# Side-chain swaps in a nanobody against a bacterial acetyltransferase

The target, a bacterial acetyltransferase: MQVMAWAPELIDLEQFKARREAKATWVAESLGRVIGFCDLEHDGHIDMLYVHPQHQRRGVAGAMLDYLEEVARQRKLTRLYTEASITARPVFEGHGFHCIAPQIVTVRGVSMTNFRMEKYLN

The starting nanobody, numbered sequentially along its chain: QVQLVQSGGGLVQAGGSLRLSCAASVRIDSDYFLGWYRQAPGKQRELVADILGPDVTLYADSGKGRFTISRDNAKNTVYLQMNRLKPEDTAVYYCHAARRGRGRYTAWGQGTQVTVSS

All structures and binding effects here are computed rather than measured, and they may be mistaken.

## Mutant 1: F33Y

The swap is F33Y, in CDR1, and the predicted hold on the target is tighter. The binder's F33 lies against the target's D66 and Y67. Tyrosine keeps both contacts, reaches A63 and forms a hydrogen bond to D66. The added hydroxyl is the likely source of the gain, since it gives the carboxylate a partner without sacrificing the ring. There are also small shifts in the framework, including a new backbone hydrogen bond from binder L47 to target W26. This mutant becomes the current lead.

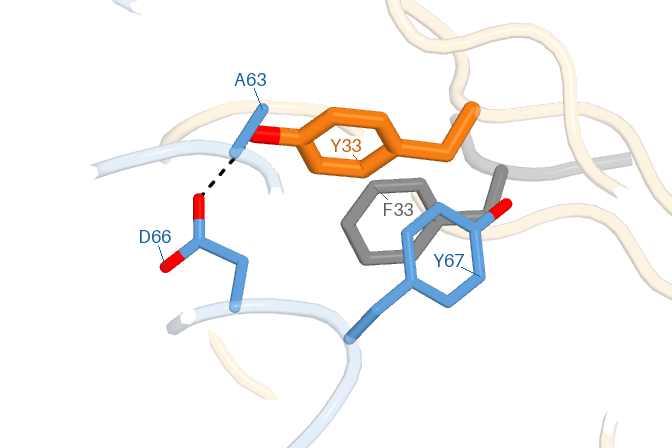
F33Y beside target A63, D66 and Y67, with the old side chain in gray, the new one in orange and target residues in blue. Each close-up shows one of several predicted models, with close polar atoms joined by dashes; the text counts only contacts that most of the models share.

## Mutant 2: L52I and T57N

One would expect the mutant with L52I and T57N, both in CDR2, to bind more tightly than the current lead. Isoleucine at 52 stays against target A63 but lets go of Y67. Asparagine at 57 keeps the main-chain hydrogen bond that threonine makes with E29, on a target strand. Binder D55 picks up target L31 but loses its salt bridge to target R58, and the new L47 hydrogen bond disappears. These contacts do not explain the gain, and neither swap can take the credit alone. Both are carried forward.

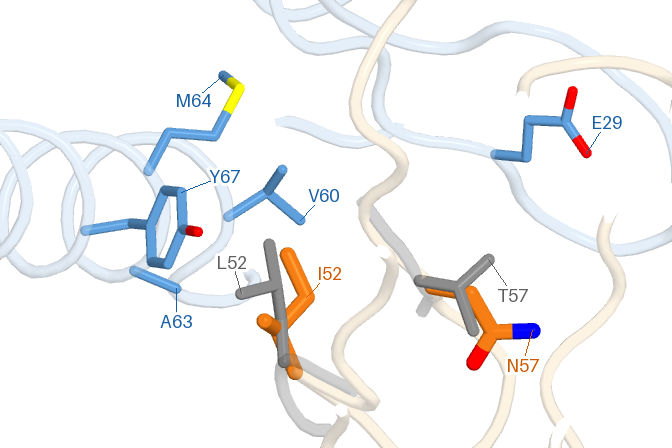
L52I and T57N with target E29, V60, A63, M64 and Y67.

## Mutant 3: N57D

For N57D, the computed effect on binding is unfavorable. The backbone hydrogen bond to target E29 survives, and the two side chains have nearly the same shape. Charge is the plausible difference: aspartate puts a carboxylate near a glutamate, where threonine and asparagine are neutral. The lead keeps N57.

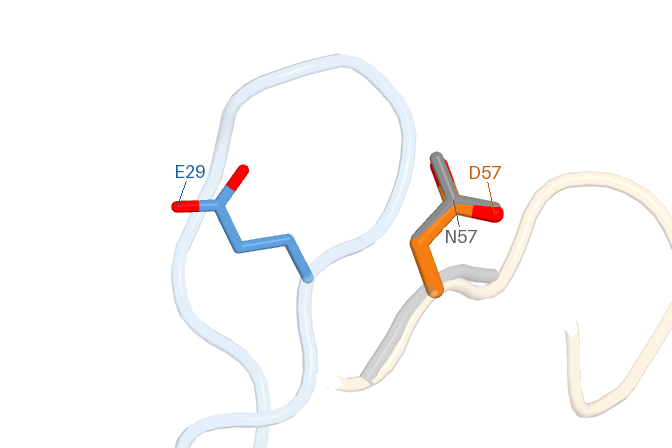
N57D next to target E29.

## Mutant 4: G53A and D55N

Per the model, binding after the CDR2 swaps G53A and D55N moves neither up nor down to any clear degree. Glycine at 53 has no stable partner, and alanine only grazes target R58. Asparagine at 55 copies aspartate, with a backbone hydrogen bond to target S30 and a contact with L31. Neither interaction needs a charge, which suggests that the acid at 55 is dispensable. The lead is unchanged.

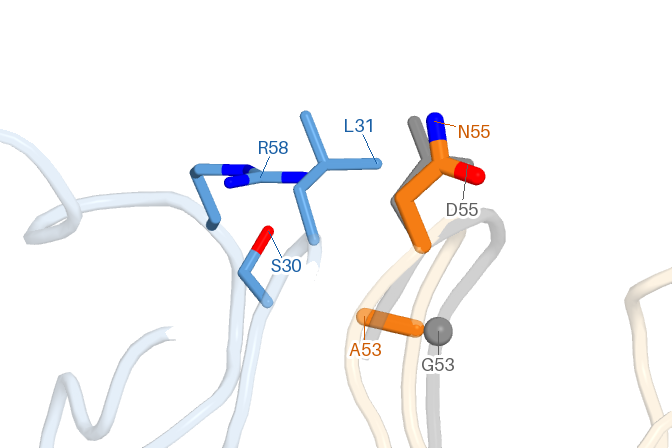
G53A and D55N near target S30, L31 and R58.

## Mutant 5: Y33F

After Y33F, the predicted affinity is lower. Phenylalanine still covers target A63 and D66 and also touches Y67, but it cannot hydrogen-bond to D66. This reversal agrees with the first mutant and supports the inference that the hydroxyl is useful against this partly polar helix. Y33 stays.

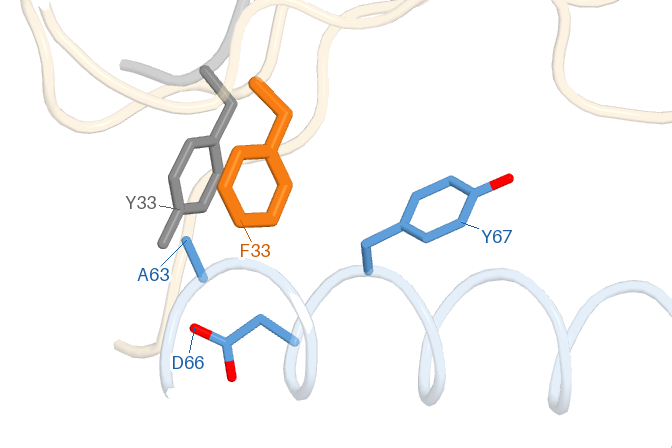
Y33F against target A63, D66 and Y67.

## Mutant 6: R100K

The R100K mutant is predicted to keep about the same affinity. Neither arginine nor lysine at this CDR3 position makes a lasting contact with the target, and the swap preserves the charge. A contact between binder D61 and target T25 drops out with no evident cost. The lead retains R100.

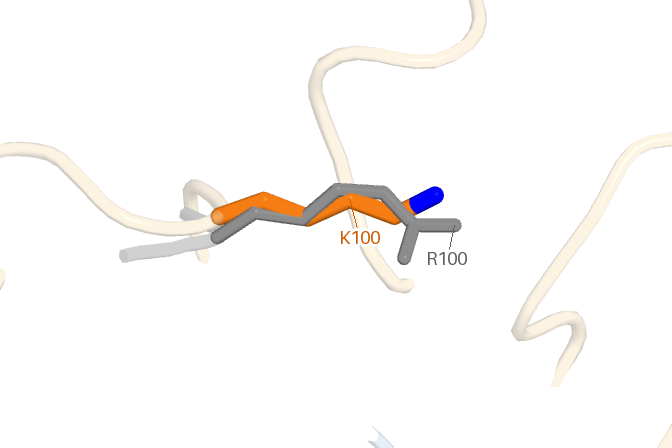
R100K, with no target residue close enough to be drawn.

## Mutant 7: Y33H and I52V

The swaps are Y33H and I52V, and the modelled hold is far looser. Histidine at 33 touches target A63 but loses both the packing and the hydrogen bond with D66. Valine at 52 still meets A63, with one carbon fewer than isoleucine, and binder D61 again leaves target T25. Shrinking two side chains that face the same helix may leave it poorly covered, though their shares of the loss cannot be separated. Neither swap is kept.

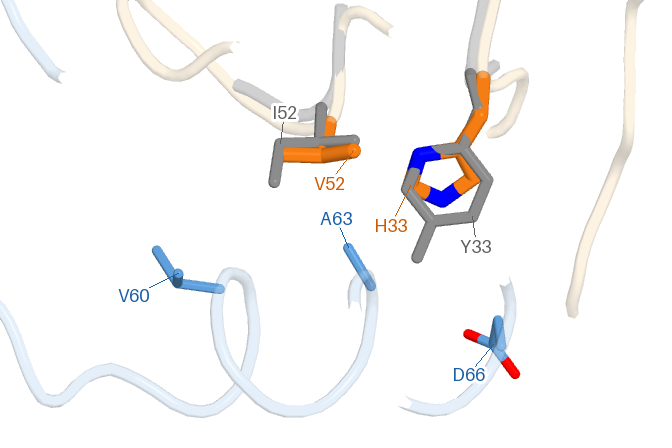
Y33H and I52V with target V60, A63 and D66.

## Mutant 8: Y33R and D55L

With Y33R and D55L, one would expect weaker binding than the current lead. Arginine at 33 forms a salt bridge with target E70 but abandons A63 and D66. Leucine at 55 preserves the backbone bond to S30 and the contact with L31. Because the contacts change at 33, that position is the likelier cause: an exposed ion pair may be poor compensation for a seated aromatic ring. The lead stands.

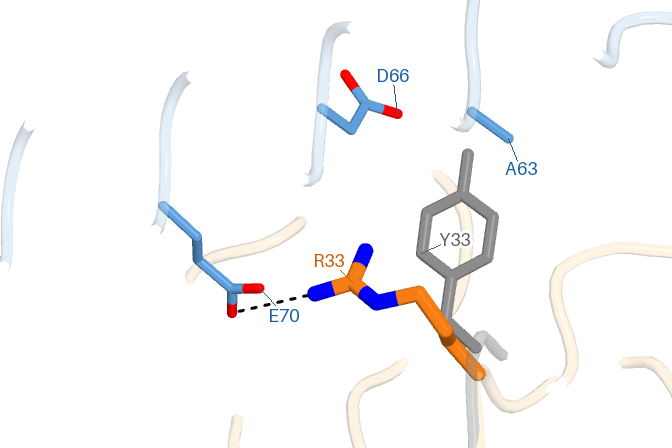
Y33R near target A63, D66 and E70.

## Mutant 9: D50M and D55Y

For the CDR2 pair D50M and D55Y, the computed call is roughly neutral. Binder D50 has no steady partner in the current lead, and methionine merely brushes target Y67. Tyrosine at 55 holds the same S30 and L31 contacts as aspartate, while binder D61 slips off target T25. Position 55 seems to have room for even a large ring, presumably because its hydrogen bond comes from the main chain. Neither swap is adopted.

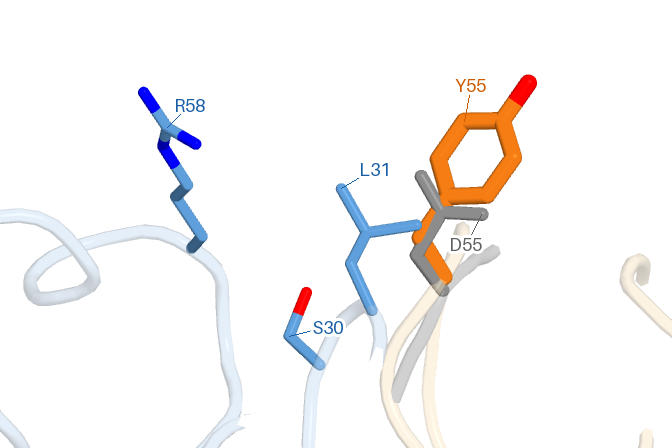
D55Y beside target S30, L31 and R58.

## Mutant 10: Y59D

Per the model, binding after Y59D in CDR2 moves sharply downward. In the current lead, Y59 pairs its backbone with that of target V27 and lays its ring along E29. With aspartate, no reliable binding arrangement emerges, so there are no new contacts to compare. A reasonable inference is that the swap both removes a broad packing surface and brings a repelling charge toward E29. Y59 is retained.

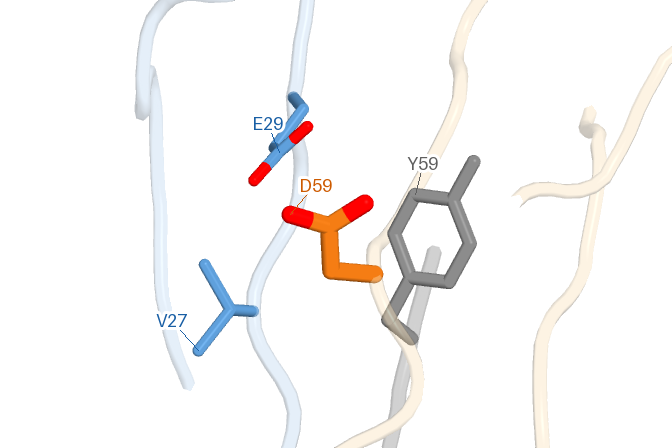
Y59D laid onto the earlier design's pose, with target V27 and E29.

## Mutant 11: D55M and V56S

After D55M and V56S, the expected affinity is lower. Methionine at 55 maintains the usual contacts with target S30 and L31. Valine at 56, also in CDR2, rests on the nonpolar I35 and V60 of the target, whereas serine only skims these, along with E29 and S30. Given the tolerance seen at 55, the loss probably comes from placing a small polar group on a hydrophobic patch. The lead is unchanged.

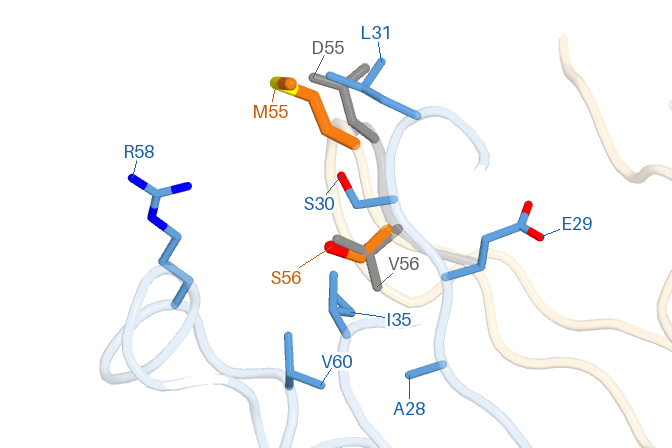
D55M and V56S among target E29, S30, L31, I35 and V60.

## Mutant 12: L58T

The L58T mutant is predicted to lose a great deal of affinity. Binder L58, in CDR2, sits between the target's strand residues W26, V27 and A28 and its helix residues M64 and Y67. With threonine, the complex cannot be placed with confidence. A shorter side chain bearing a hydroxyl probably cannot fill this largely nonpolar pocket. L58 stays.

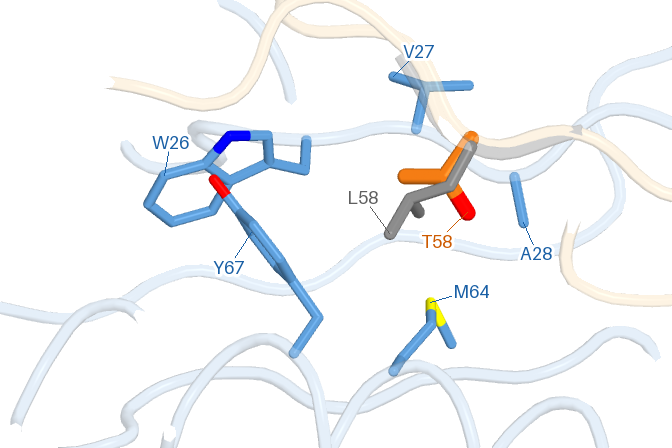
L58T with target W26, V27, A28, M64 and Y67.

## Mutant 13: L58V and Y59R

The swaps are L58V and Y59R, and the predicted hold is looser. Valine at 58 reaches target A28 and Y67 but no longer W26, V27 or M64. Arginine at 59 keeps the backbone bond to V27, lies along V27 and E29, and adds a salt bridge to E29.

The helix contacts also rearrange. Binder Y33 moves from A63 toward Y67 and E70, losing its hydrogen bond to D66, while binder D50 gains one to Y67. An underfilled pocket at 58 may outweigh the new salt bridge, although this pair does not isolate either swap. Neither is carried forward.

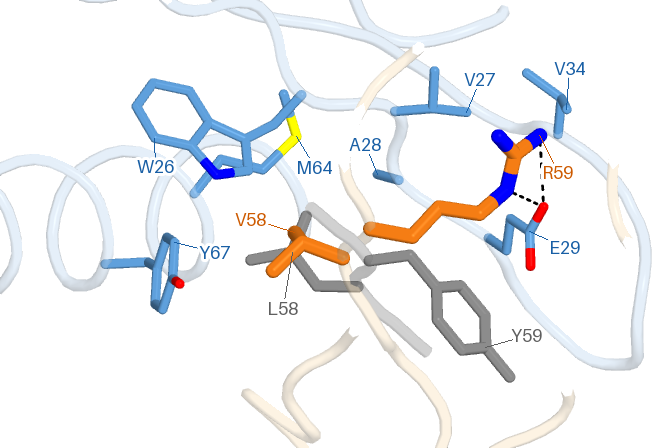
L58V and Y59R with target W26, V27, A28, E29, M64 and Y67.

## Mutant 14: L58N

One would expect L58N to bind far more weakly than the current lead. Leucine's contacts across the target's W26, V27, A28, M64 and Y67 give way to a model with no dependable pose. Asparagine is close to leucine in shape, so its polar amide is the likely problem. Taken with threonine and valine, this suggests that the pocket needs both nonpolar character and sufficient reach. The lead keeps L58.

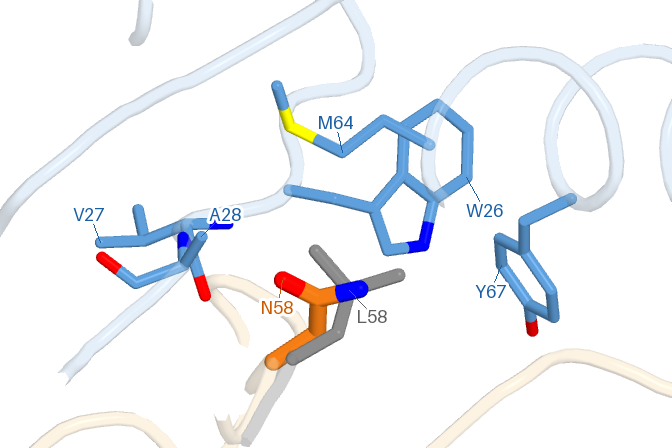
L58N laid onto the earlier design's pose, with target W26, V27, A28, M64 and Y67.

## Mutant 15: D55L and Y59L

For D55L with Y59L, the computed effect on binding is strongly unfavorable. Leucine at 55 keeps the backbone bond to target S30 but here loses L31. Leucine at 59 still bonds to the V27 backbone and touches E29. In between, binder V56 leaves target V60 and binder L58 leaves A28, as though this stretch of CDR2 sits less snugly.

Losing the flat ring at 59 may contribute, but both mutants containing D55L fare worse, so that swap cannot be cleared. The contacts only partly account for so large a drop. The lead stands.

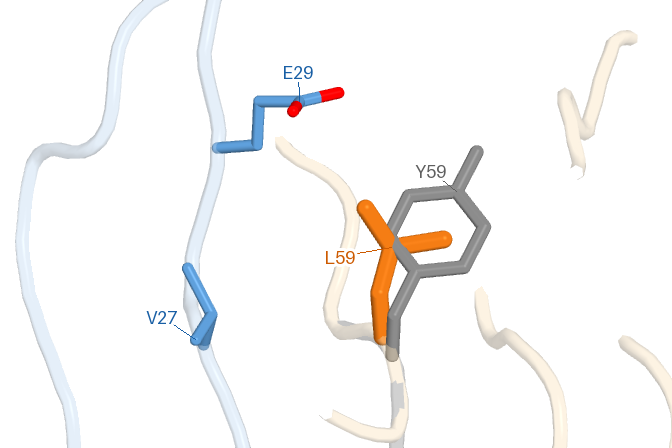
Y59L beside target V27 and E29.

## Mutant 16: V56L and G103D

Per the model, binding after V56L and G103D moves upward. Leucine at 56 stays on target V60 and gives up I35, while position 103 in CDR3 makes no stable contact as either glycine or aspartate. Binder Y33 shifts from A63 and D66 to Y67 and E70, losing its D66 hydrogen bond, and binder D50 gains a hydrogen bond to Y67.

The larger nonpolar side chain at 56 may seat the loop better, but an indirect effect of D103 is possible. A similar Y33 shift occurs in the weaker L58V and Y59R mutant, so that shift alone does not explain the gain. Both swaps enter the current lead.

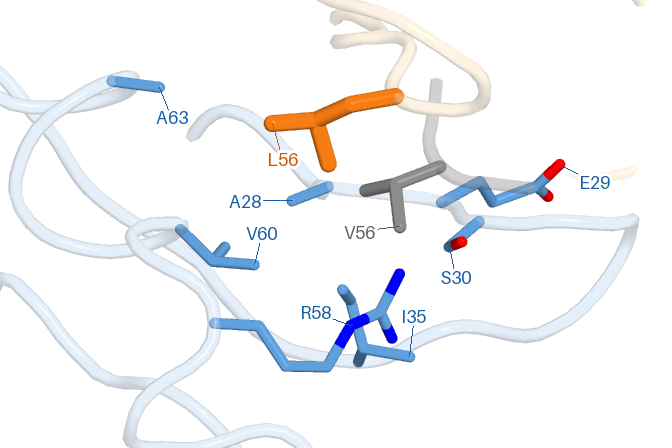
V56L among target A28, E29, S30, I35, R58, V60 and A63.

## The resulting design

The best design overall carries F33Y, L52I, V56L, T57N and G103D. It is predicted to bind far better than the starting nanobody, and its interface is modelled with confidence.

Its sequence: QVQLVQSGGGLVQAGGSLRLSCAASVRIDSDYYLGWYRQAPGKQRELVADIIGPDLNLYADSGKGRFTISRDNAKNTVYLQMNRLKPEDTAVYYCHAARRGRDRYTAWGQGTQVTVSS

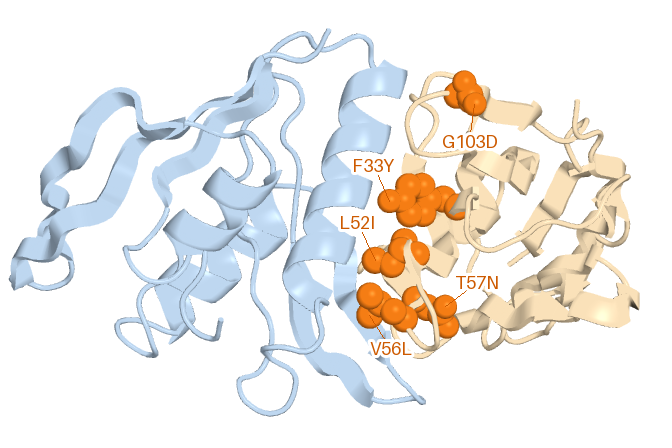
The whole final complex, with the target in pale blue, the binder in pale orange and side chains that differ from the start as orange spheres.

## What this target wants from a binder

The predictions favor a CDR2 that runs along the target's strand, with backbone hydrogen bonds from binder positions 55, 57 and 59 to S30, E29 and V27. Framework D61 extends this pairing to T25 and forms a salt bridge with R20. Leucine is favored at binder position 58, where it ends up against target W26, A28, C38 and Y67. Tyrosine is favored at 59, along E29, and a nonpolar side chain at 56, against V60.

On the helix, the predictions favor tyrosine at binder position 33. In the final model its ring lies on Y67 and E70, and it hydrogen-bonds to the Y67 backbone, so D66 is not its only possible polar partner. Binder I52 covers M64 and Y67, and binder D50 also hydrogen-bonds to Y67. Position 55 accepts asparagine or tyrosine in the pairs tried, and position 100 accepts lysine.

The models argue against acids at 57 or 59 near target E29, polar or shorter side chains at 58 and, less directly, serine at 56. They also disfavor trading packing for charge, since the mutants that add a salt bridge through arginine at 33 or 59 both give up nonpolar contact and are both predicted to bind more weakly.